Q: This site asks a binder to do two chemical jobs at once. Greasy and aromatic target residues (Phe43, Ile44, Leu95, Tyr169, Tyr171, Pro172) want nonpolar partners, while a belt of arginines (Arg47, Arg50, Arg87, Arg96, Arg134) wants negative charge or hydrogen bonds. The target is a DUF2808 domain-containing protein from Cyanobacteriota, and the binder is a 64-residue minibinder whose two helices both face the site.
Target sequence: MRKTAFICFSTVMVGFSLDVLPSLAQSFFSVPPVKINIHNPQFIEGRKNRTTISVVIPENAGASLRKIVLDQLPNIDTWDWGTQPPRVYTGLYSLRGKGRDGLATAELINDENTLMLSLDPAIDPGEQVNVVMRGFNPDASVYQWRTGLVPDGENPVTYQGPILRLNIYKYPHR
Starting binder sequence: QQDEEDEYEEFLKLFQQILQEFREELKSDDGDDEDEEEFLEDYKEFLKDFQEFLEEFREELRRQ

Modelled complex:
């Protein structure tokens, strides 16, 4: 009769073991931010530019945006994103960059043909984030990037977004 | 000759699209001082490029 308590103890240990197991959960966008755009009002080769990457994070994205990654497709030249700290604002894109500053900062890392923009803090669902970089236009061509969006959290699953494109033109008679 | 005029006309179209964007932004009264200075500098540089382009385009048309 005293052995019956031992069986109840074993049941508790099974439940307790499940509580201490580490989660293998992945962080991912339930609804990915499919609206990704790039803007550059300077279209002439060699000129100073202001290039803005805009991401609309849907209200039901299920995760905040931590990183934006652009991998340049092969071309005759490499895009110069500059060395100045990027500016970040939220709201609709505009040439003036009229939106709310101060919600986040971005760290720019450029390694050959890969741009990585790390947002701190991550941008919450329901926002549109705009990251502004000042660099120089490359030689005239059509430039393209594969996009990757990294959600905030542990073990993030990168969303592979659309190809972005910018045209750079040679000035007439040059 | 006709290829050169087509290039200038394409550039004119590009400049006009960007000018329209700048004009829309100039209607706004809702920016802080730092953003305003950078925006106005960008606009001034754009206008310089456009003015130089218009002079070259007029010269191209004169050769016609």
């Amino acid at each position: 009769m005293r052995k019956t308590a031992f069986i109840c103890f074993s049941t508790v240990m099974v439940g307790f073991s499940l509580d201490v197991l580490p989660s293998l959960a992945q962080s991912f966008f339930s609804v990915p931010p499919v609206k990704i755009n790039i803007h550059n009002p300077q279209f002439i080769e060699g000129r100073k530019n202001r290039t803005t990457i805009s991401v609309v994070i849907p209200e039901n994205a299920g995760a905040s945006l931590r990183k934006i990654v652009l991998d340049q497709l092969p071309n005759i030249d490499t895009w110069d994103w500059g060395t100045q700290p990027p500016r970040v604002y939220t709201g609709l894109y505009s040439l003036r960059g009229k939106g709310r500053d101060g919600l986040a900062t971005a760290e720019l890392i450029n390694d050959e043909n890969t741009l990585m923009l790390s947002l701190d803090p991550a941008i919450d669902p329901g926002e549109q984030v705009n990251v502004v970089m000042r660099g120089f236009n490359p030689d005239a061509s059509v430039y393209q990037w594969r996009t990757g969006l990294v959600p905030d959290g542990e073990n993030p699953v990168t969303y592979q977004g659309p190809i972005l494109r910018l045209n750079i033109y040679k000035y007439p008679h040059r | 000759q006709q290829d050169e005029e087509d290039e200038y006309e394409e550039f004119l179209k590009l400049f006009q699209q960007i000018l329209q964007e700048f004009r829309e932004e100039l209607k706004s009264d809702d920016g802080d001082d730092e953003d305003e200075e950078e925006f106005l500098e960008d606009y001034k540089e754009f206008l310089k490029d456009f003015q130089e382009f218009l002079e070259e385009f007029r010269e191209e048309l004169r050769r016609q």
How far can the results be trusted?

A: Structures and binding changes alike are a model's predictions; nothing here was measured. Each candidate is compared with the parent, the best design so far, and replaces it only if it comes out ahead.

Q: Begin in helix 1 with Glu10→Asn. Glu10 only grazes the target's Tyr169. What happens?

A: The candidate comes out level with the parent in the prediction, so the parent stays. Asn10 grazes Tyr169 just as lightly. With so little contact at stake, swapping a charged side chain for a neutral polar one probably matters little.

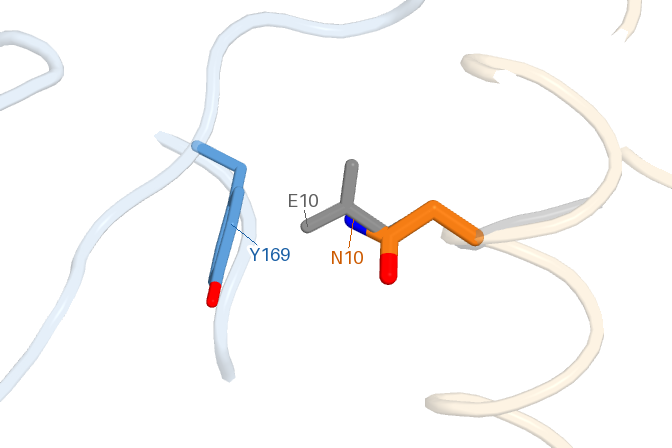
Close-up of Glu10→Asn beside target Tyr169, with the old side chain in gray, the new one in orange and the target's residue in blue. These views use one predicted model apiece and draw its polar contacts as dashes; a bond that most other predictions lack is treated as absent in the text.

Q: Next is Glu25→Gln, near the end of helix 1. Glu25 lies against target Ser94, Leu95 and Arg96, its side chain hydrogen-bonds to the backbone of Leu95, and its own backbone bonds to Arg96. Does losing the charge matter?

A: Not noticeably: the prediction puts the two level, and the parent stays. Gln25 keeps the backbone bond and its contact with Arg96, but loses the rest. Binder Glu36 newly touches Arg96, which may compensate.

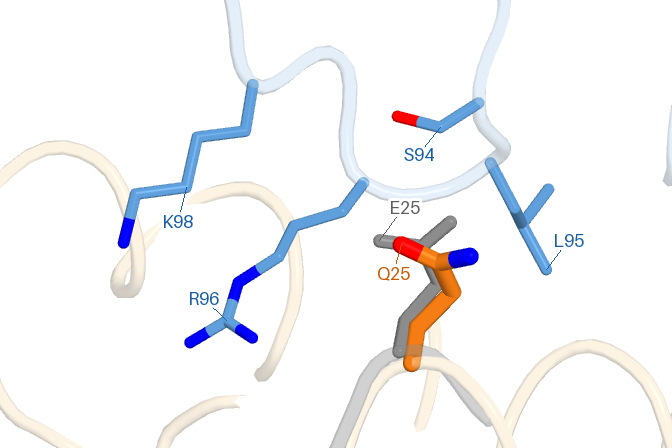
Close-up of Glu25→Gln with target Ser94, Leu95, Arg96 and Lys98.

Q: Three edits now come together: Glu21→Lys in helix 1, and Ser28→Arg and Asp32→Gly in the loop between the helices. Glu21 skims target Leu95, Ser28 skims Arg96, and Asp32 touches nothing steadily. The outcome?

A: Again there is no real difference, and the parent is kept. Lys21 still skims Leu95, Arg28 brushes Ser94 instead, and Gly32 remains free of contact. These positions seem too peripheral to count for much, though opposing effects could be hidden in the group.

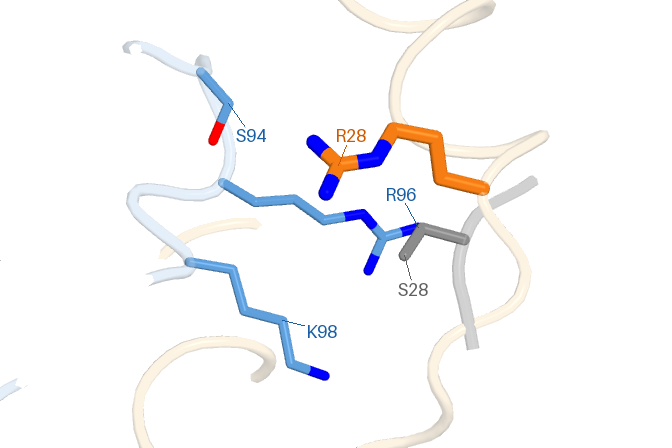
Close-up of Ser28→Arg with target Ser94, Arg96 and Lys98.

Q: Turn to helix 2 and Phe53→Ile. Phe53 rests on the target's Tyr171. Will another nonpolar side chain do?

A: This candidate comes out far behind in the prediction and is dropped. Ile53 touches both Tyr171 and Pro172, so direct contact isn't what is missing. The likely loss is the aromatic ring against Tyr171. Binder Glu56 also gives up its hydrogen bond to Tyr171.

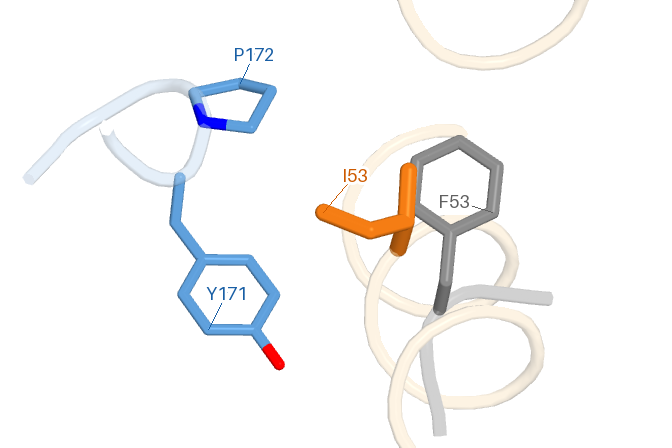
Close-up of Phe53→Ile with target Tyr171 and Pro172.

Q: Then keep a ring there: Phe53→Tyr, paired with Glu21→Gln. The old residues are the same Phe53 on Tyr171 and Glu21 skimming Leu95. Better?

A: No, it falls behind, though not as far as the Ile candidate, and the parent stays. Tyr53 reaches Tyr171 and Pro172, and Gln21 settles on Leu95, yet binder Glu4 and Tyr8 both lose target His173. The added polar hydroxyl may suit position 53 poorly, but the paired edit leaves that unproven.

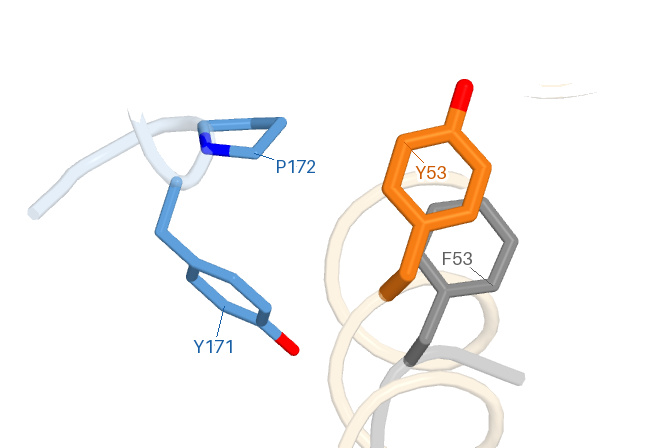
Close-up of Phe53→Tyr with target Tyr171 and Pro172.

Q: Asp35→Glu, at the start of helix 2, keeps the charge and lengthens the side chain. Asp35 forms a salt bridge with target Arg87 but sits near the like-charged Asp101. Does length help?

A: The two are level, so the parent holds. Glu35 keeps the salt bridge and adds contact with Arg87, but the like charge near Asp101 remains too. That unchanged balance of charges may be why little moves.

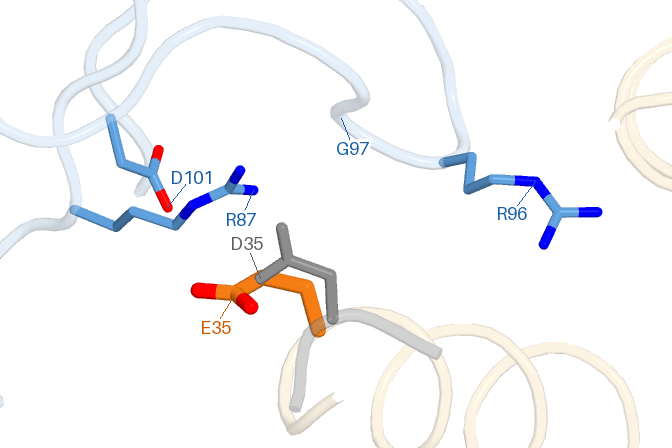
Close-up of Asp35→Glu with target Arg87, Arg96, Gly97 and Asp101.

Q: Now Glu4→Lys, Phe11→Gly and Phe53→Tyr together. Glu4 touches target His173; Phe11 spans Phe43, Ile44, Tyr169, Lys170, Tyr171 and Pro172; Phe53 rests on Tyr171. What does the model say?

A: It places this candidate far behind, and the parent stays. Lys4 has no steady contact, Gly11 only grazes Phe43, and Tyr53 only grazes Tyr171. Glycine offers no side chain to cover the greasy patch, a plausible large cost, but the three edits can't be separated.

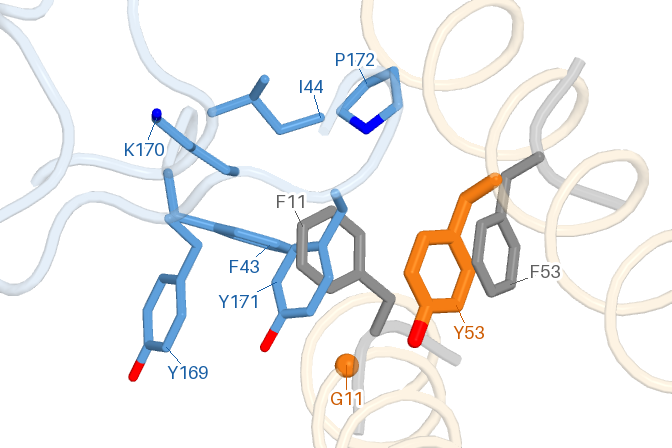
Close-up of Phe11→Gly and Phe53→Tyr with target Phe43, Ile44, Tyr169, Lys170, Tyr171 and Pro172.

Q: Asp42→Asn and Glu52→Arg both remove negative charge from helix 2. Asp42 has salt bridges with target Arg50 and Arg134, while Glu52 skims Tyr171. Is that costly?

A: Apparently not: the candidate matches the parent, which remains in place. Asn42 merely brushes Arg50, and Arg52 skims Tyr171 as before. Binder Glu38 picks up a salt bridge with Arg50, so a neighboring acid may cover the loss.

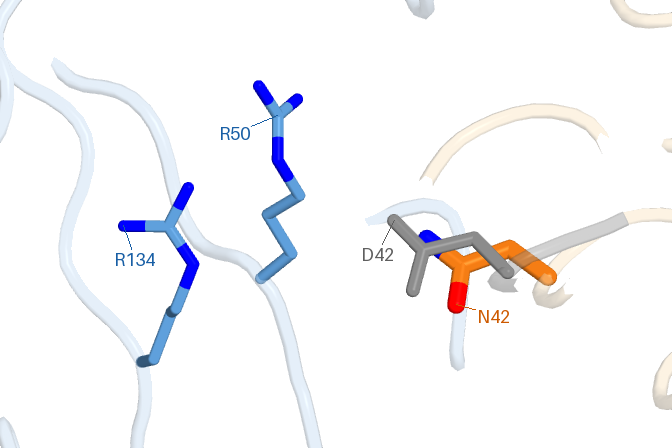
Close-up of Asp42→Asn with target Arg50 and Arg134.

Q: Back to position 11 with a single edit, Phe11→Met. Phe11 has the same broad contact across Phe43, Ile44 and target residues 169 to 172. Can Met replace it?

A: Yes, and it comes out ahead in the prediction, becoming the new parent. Met11 touches fewer residues, Tyr169 and Tyr171, but binder Glu10 now hydrogen-bonds to Tyr169 and Asp49's backbone bonds to Tyr171. A flexible nonpolar chain may fit between the rings more easily than a rigid one.

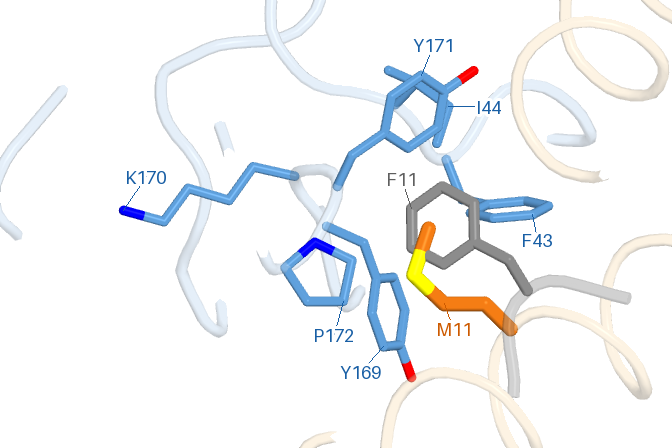
Close-up of Phe11→Met with target Phe43, Ile44, Tyr169, Lys170, Tyr171 and Pro172.

Q: On the Met11 parent, try Ile18→Gln in helix 1 with Asp35→Gln in helix 2. Ile18 packs against target Pro41 and Phe43; Asp35 pairs with Arg87 near Asp101. What follows?

A: This candidate also comes out ahead, and both edits are carried forward. Gln18 keeps Pro41 and Phe43. Gln35 hydrogen-bonds to Arg87 and lies against it, without a negative charge near Asp101. Easing that repulsion may help, but the pair shares the credit.

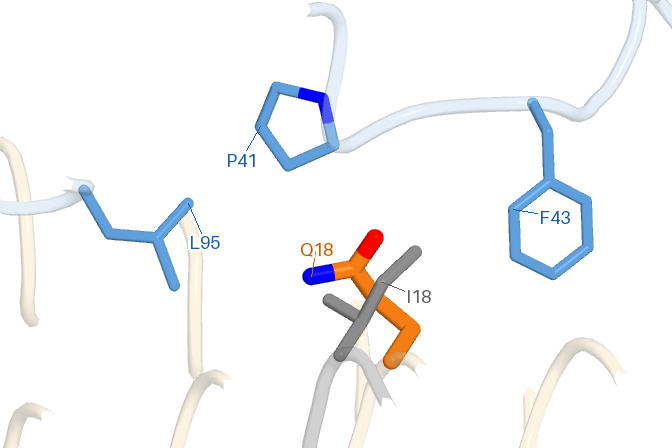
Close-up of Ile18→Gln with target Pro41, Phe43 and Leu95.

Q: Next come Glu7→Tyr, Leu14→Ala and Asp49→Leu. Glu7 touches target Pro172, Leu14 covers Phe43 and Tyr169, and Asp49 has a salt bridge with Arg47, a hydrogen bond to Gln42 and a backbone bond to Tyr171. The verdict?

A: Level, so the parent is unchanged. Tyr7 reaches Tyr169 and hydrogen-bonds to the backbone of Lys170, and Ala14 keeps both of its partners. Leu49 lies on Ile44 and Tyr171 but cannot pair with Arg47. Gains and losses may cancel.

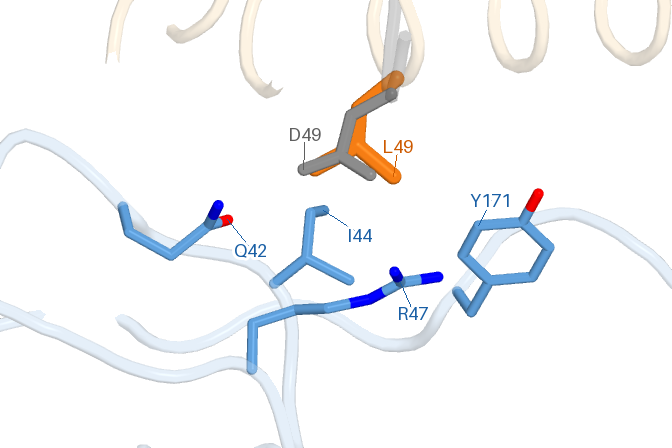
Close-up of Asp49→Leu with target Gln42, Ile44, Arg47 and Tyr171.

Q: What about Glu7→Trp, Tyr8→Ser and Ser28→Tyr? In this parent, Glu7 and Tyr8 both touch target Pro172, and Ser28 skims Arg96.

A: This one comes out behind and is set aside. Trp7 still meets Pro172, Ser8 meets nothing steadily, and Tyr28's backbone bonds to Arg96. Small, polar Ser8 probably gives up useful cover on Pro172, though the edits aren't tested apart.

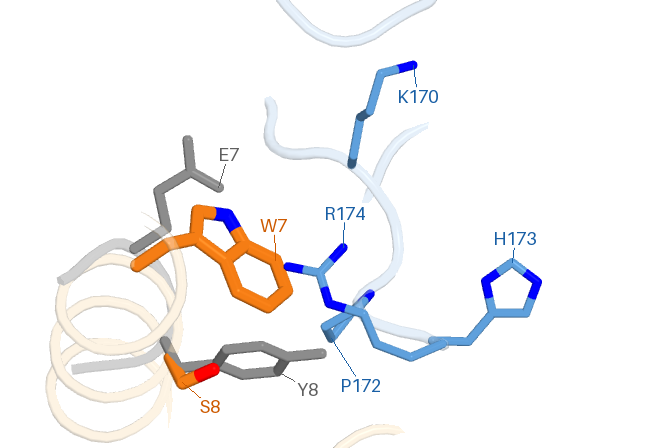
Close-up of Glu7→Trp and Tyr8→Ser with target Lys170, Pro172, His173 and Arg174.

Q: Glu7→Tyr and Leu14→Ala return, this time with Asp30→Pro in the loop. Glu7 touches target Pro172, Leu14 covers Phe43 and Tyr169, and Asp30 skims Lys98. Does the new company matter?

A: It seems to: the candidate comes out ahead and becomes the parent with all three edits. Tyr7 covers Tyr169 and Pro172 and hydrogen-bonds to Lys170's backbone, Ala14 keeps its partners, and Pro30 brushes Arg96 and Lys98. Glu10 regains its bond to Tyr169. Either Pro30 helps or the earlier Leu49 was a burden; proline's stiffness could steady the loop.

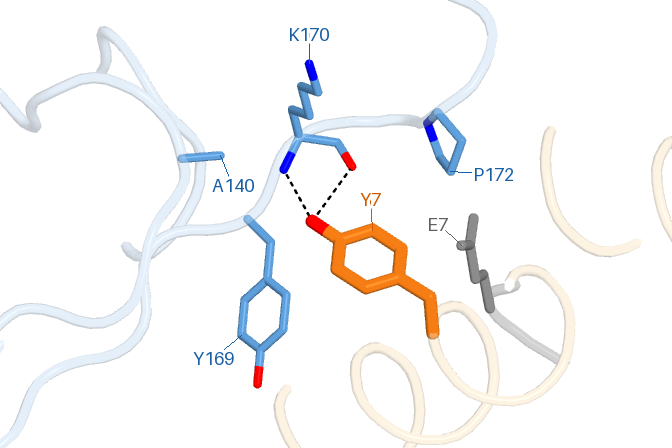
Close-up of Glu7→Tyr with target Ala140, Tyr169, Lys170 and Pro172.

Q: From here, Glu10→Ser, Asp49→Leu and Glu52→Gly. Glu10 hydrogen-bonds to target Tyr169. Asp49 pairs with Arg47, touches Ile44 and bonds to Tyr171 through its backbone. Glu52 pairs with Arg174 and touches Tyr171. Are these needed?

A: The prediction shows no clear change, so the parent stays. Ser10 keeps its bond to Tyr169, Leu49 keeps the backbone bond and rests on Tyr171, and Gly52 only grazes Tyr171. Two salt bridges go, but Met11 and Phe53 newly reach Pro172, perhaps offsetting them.

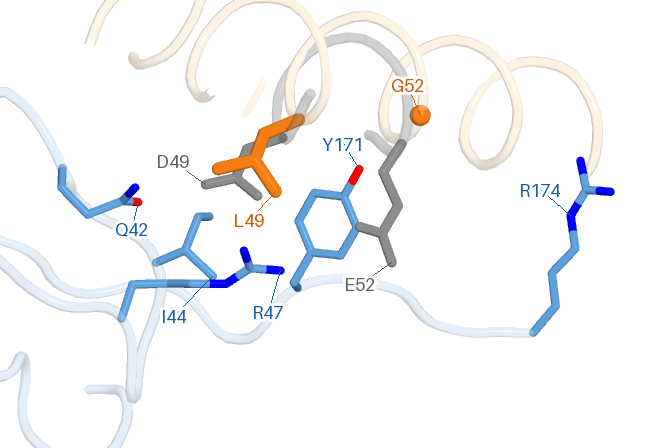
Close-up of Asp49→Leu and Glu52→Gly with target Gln42, Ile44, Arg47, Tyr171 and Arg174.

Q: Consider the Leu95 end: Phe22→Trp, Glu25→Tyr and Phe39→Gln. Phe22 covers target Pro41 and Leu95; Glu25 bonds to the backbones of Leu95 and Arg96 and pairs with Arg96's charge; Phe39 covers Leu95 and Arg96. Is there room for change?

A: Little, it seems: the candidate lands far behind, and the parent stays. Trp22 keeps only Leu95, Tyr25 loses the salt bridge and side-chain hydrogen bonds, and Gln39 shifts to Arg50. Polar Gln39 is a poor substitute for nonpolar cover on Leu95, but no single edit can be blamed.

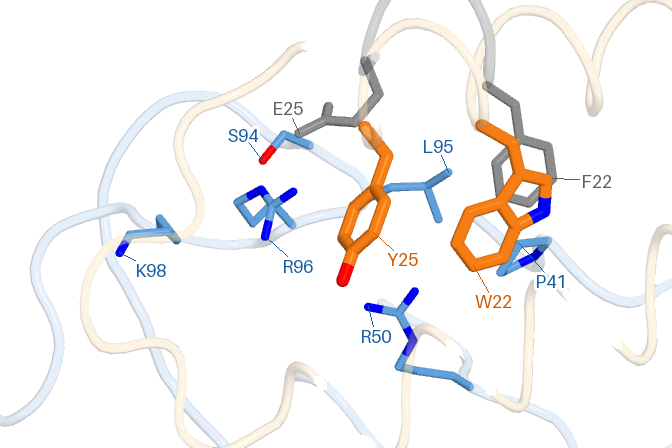
Close-up of Phe22→Trp and Glu25→Tyr with target Pro41, Arg50, Ser94, Leu95, Arg96 and Lys98.

Q: A milder set, then: Phe22→Leu, Glu25→Asp and Glu45→Gln. The first two start from the same contacts, and Glu45 skims target Gln42. Does restraint pay?

A: No, this too is far behind, and the parent remains. Leu22 keeps Leu95 but loses Pro41. Asp25 retains its side-chain bonds and salt bridge but not the backbone bond to Arg96, and Gln45 touches Arg47. Leu22's smaller, nonaromatic side chain may leave a gap, though the group hides each edit's share.

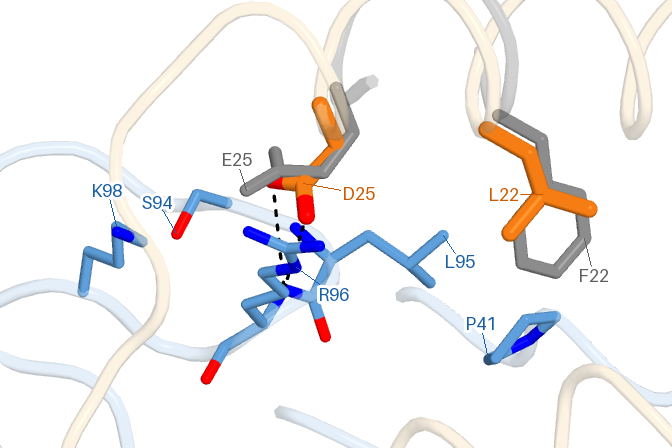
Close-up of Phe22→Leu and Glu25→Asp with target Pro41, Ser94, Leu95, Arg96 and Lys98.

Q: Try bulk along helix 1: Glu10→Trp, Phe15→Trp and Gln18→Trp. Glu10 bonds to target Tyr169, Phe15 covers Phe43 and Ile44, and Gln18 covers Pro41 and Phe43. Do larger rings grip better?

A: The model says otherwise: this candidate is behind, and the parent stays. Trp18 adds Asn40 and Leu95, and Trp15 keeps its partners, but Trp10 barely meets Tyr169, and Ala14 loses Tyr169. Three bulky side chains may crowd the helix away from its best fit.

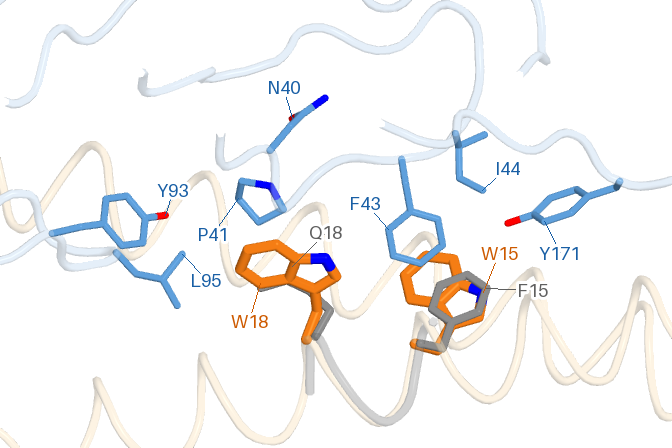
Close-up of Phe15→Trp and Gln18→Trp with target Asn40, Pro41, Phe43, Ile44, Tyr93, Leu95 and Tyr171.

Q: And Tyr7→Val alone? Tyr7 covers target Tyr169 and Pro172 and hydrogen-bonds to the backbone of Lys170.

A: It comes out level, so Tyr7 stays. Val7 keeps only Pro172. The lost ring and hydrogen bond look important in the model's contacts, yet the prediction hardly registers them, and the contacts don't explain why.

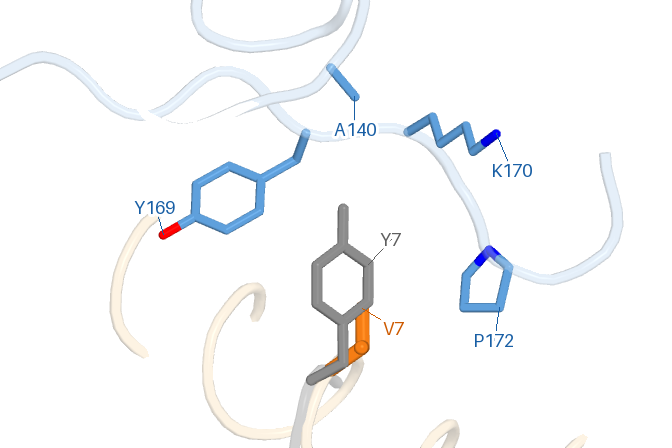
Close-up of Tyr7→Val with target Ala140, Tyr169, Lys170 and Pro172.

Q: Which design stands as the overall best?

A: The parent carrying Glu7→Tyr, Phe11→Met, Leu14→Ala, Ile18→Gln, Asp30→Pro and Asp35→Gln. It comes out far ahead of the starting design in the prediction.
Final binder sequence: QQDEEDYYEEMLKAFQQQLQEFREELKSDPGDDEQEEEFLEDYKEFLKDFQEFLEEFREELRRQ

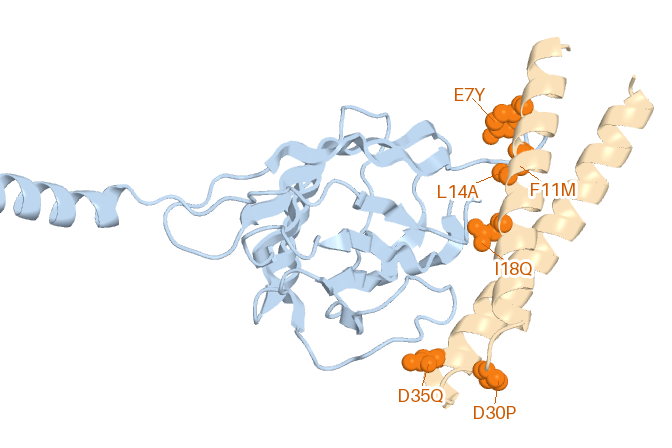
The whole final complex, with the target in pale blue, the binder in pale orange and the side chains that differ from the start as orange spheres.

Q: So what does this target want from a binder?

A: The predictions favor a nonpolar core with polar residues around it. Position 53 wants Phe against target Tyr171: Ile alone falls far behind, and both candidates with Tyr also lose ground. Position 11 favors flexible, nonpolar Met over Phe, while Gly appears only in a failing group. Phe22 and Phe39, around Leu95, look worth keeping, though they were changed only alongside other edits.

Near the arginines, acids or hydrogen-bonding side chains suit, but single salt bridges at 42, 49 and 52 seem replaceable. At 35, neutral Gln can serve Arg87 without adding charge near Asp101. Gln18 and Ala14 keep their contacts with less greasy bulk. Position 25 tolerates Gln in the starting design, while Tyr and Asp there appear only in groups that fail. Position 7 is forgiving, since Tyr and Val come out level.

What to avoid, as far as the predictions go, is replacing Phe53, stripping nonpolar cover from the Leu95 end, or crowding helix 1 with several tryptophans at once. More contacts do not guarantee a better prediction: Met11 touches less than Phe11 and still comes out ahead.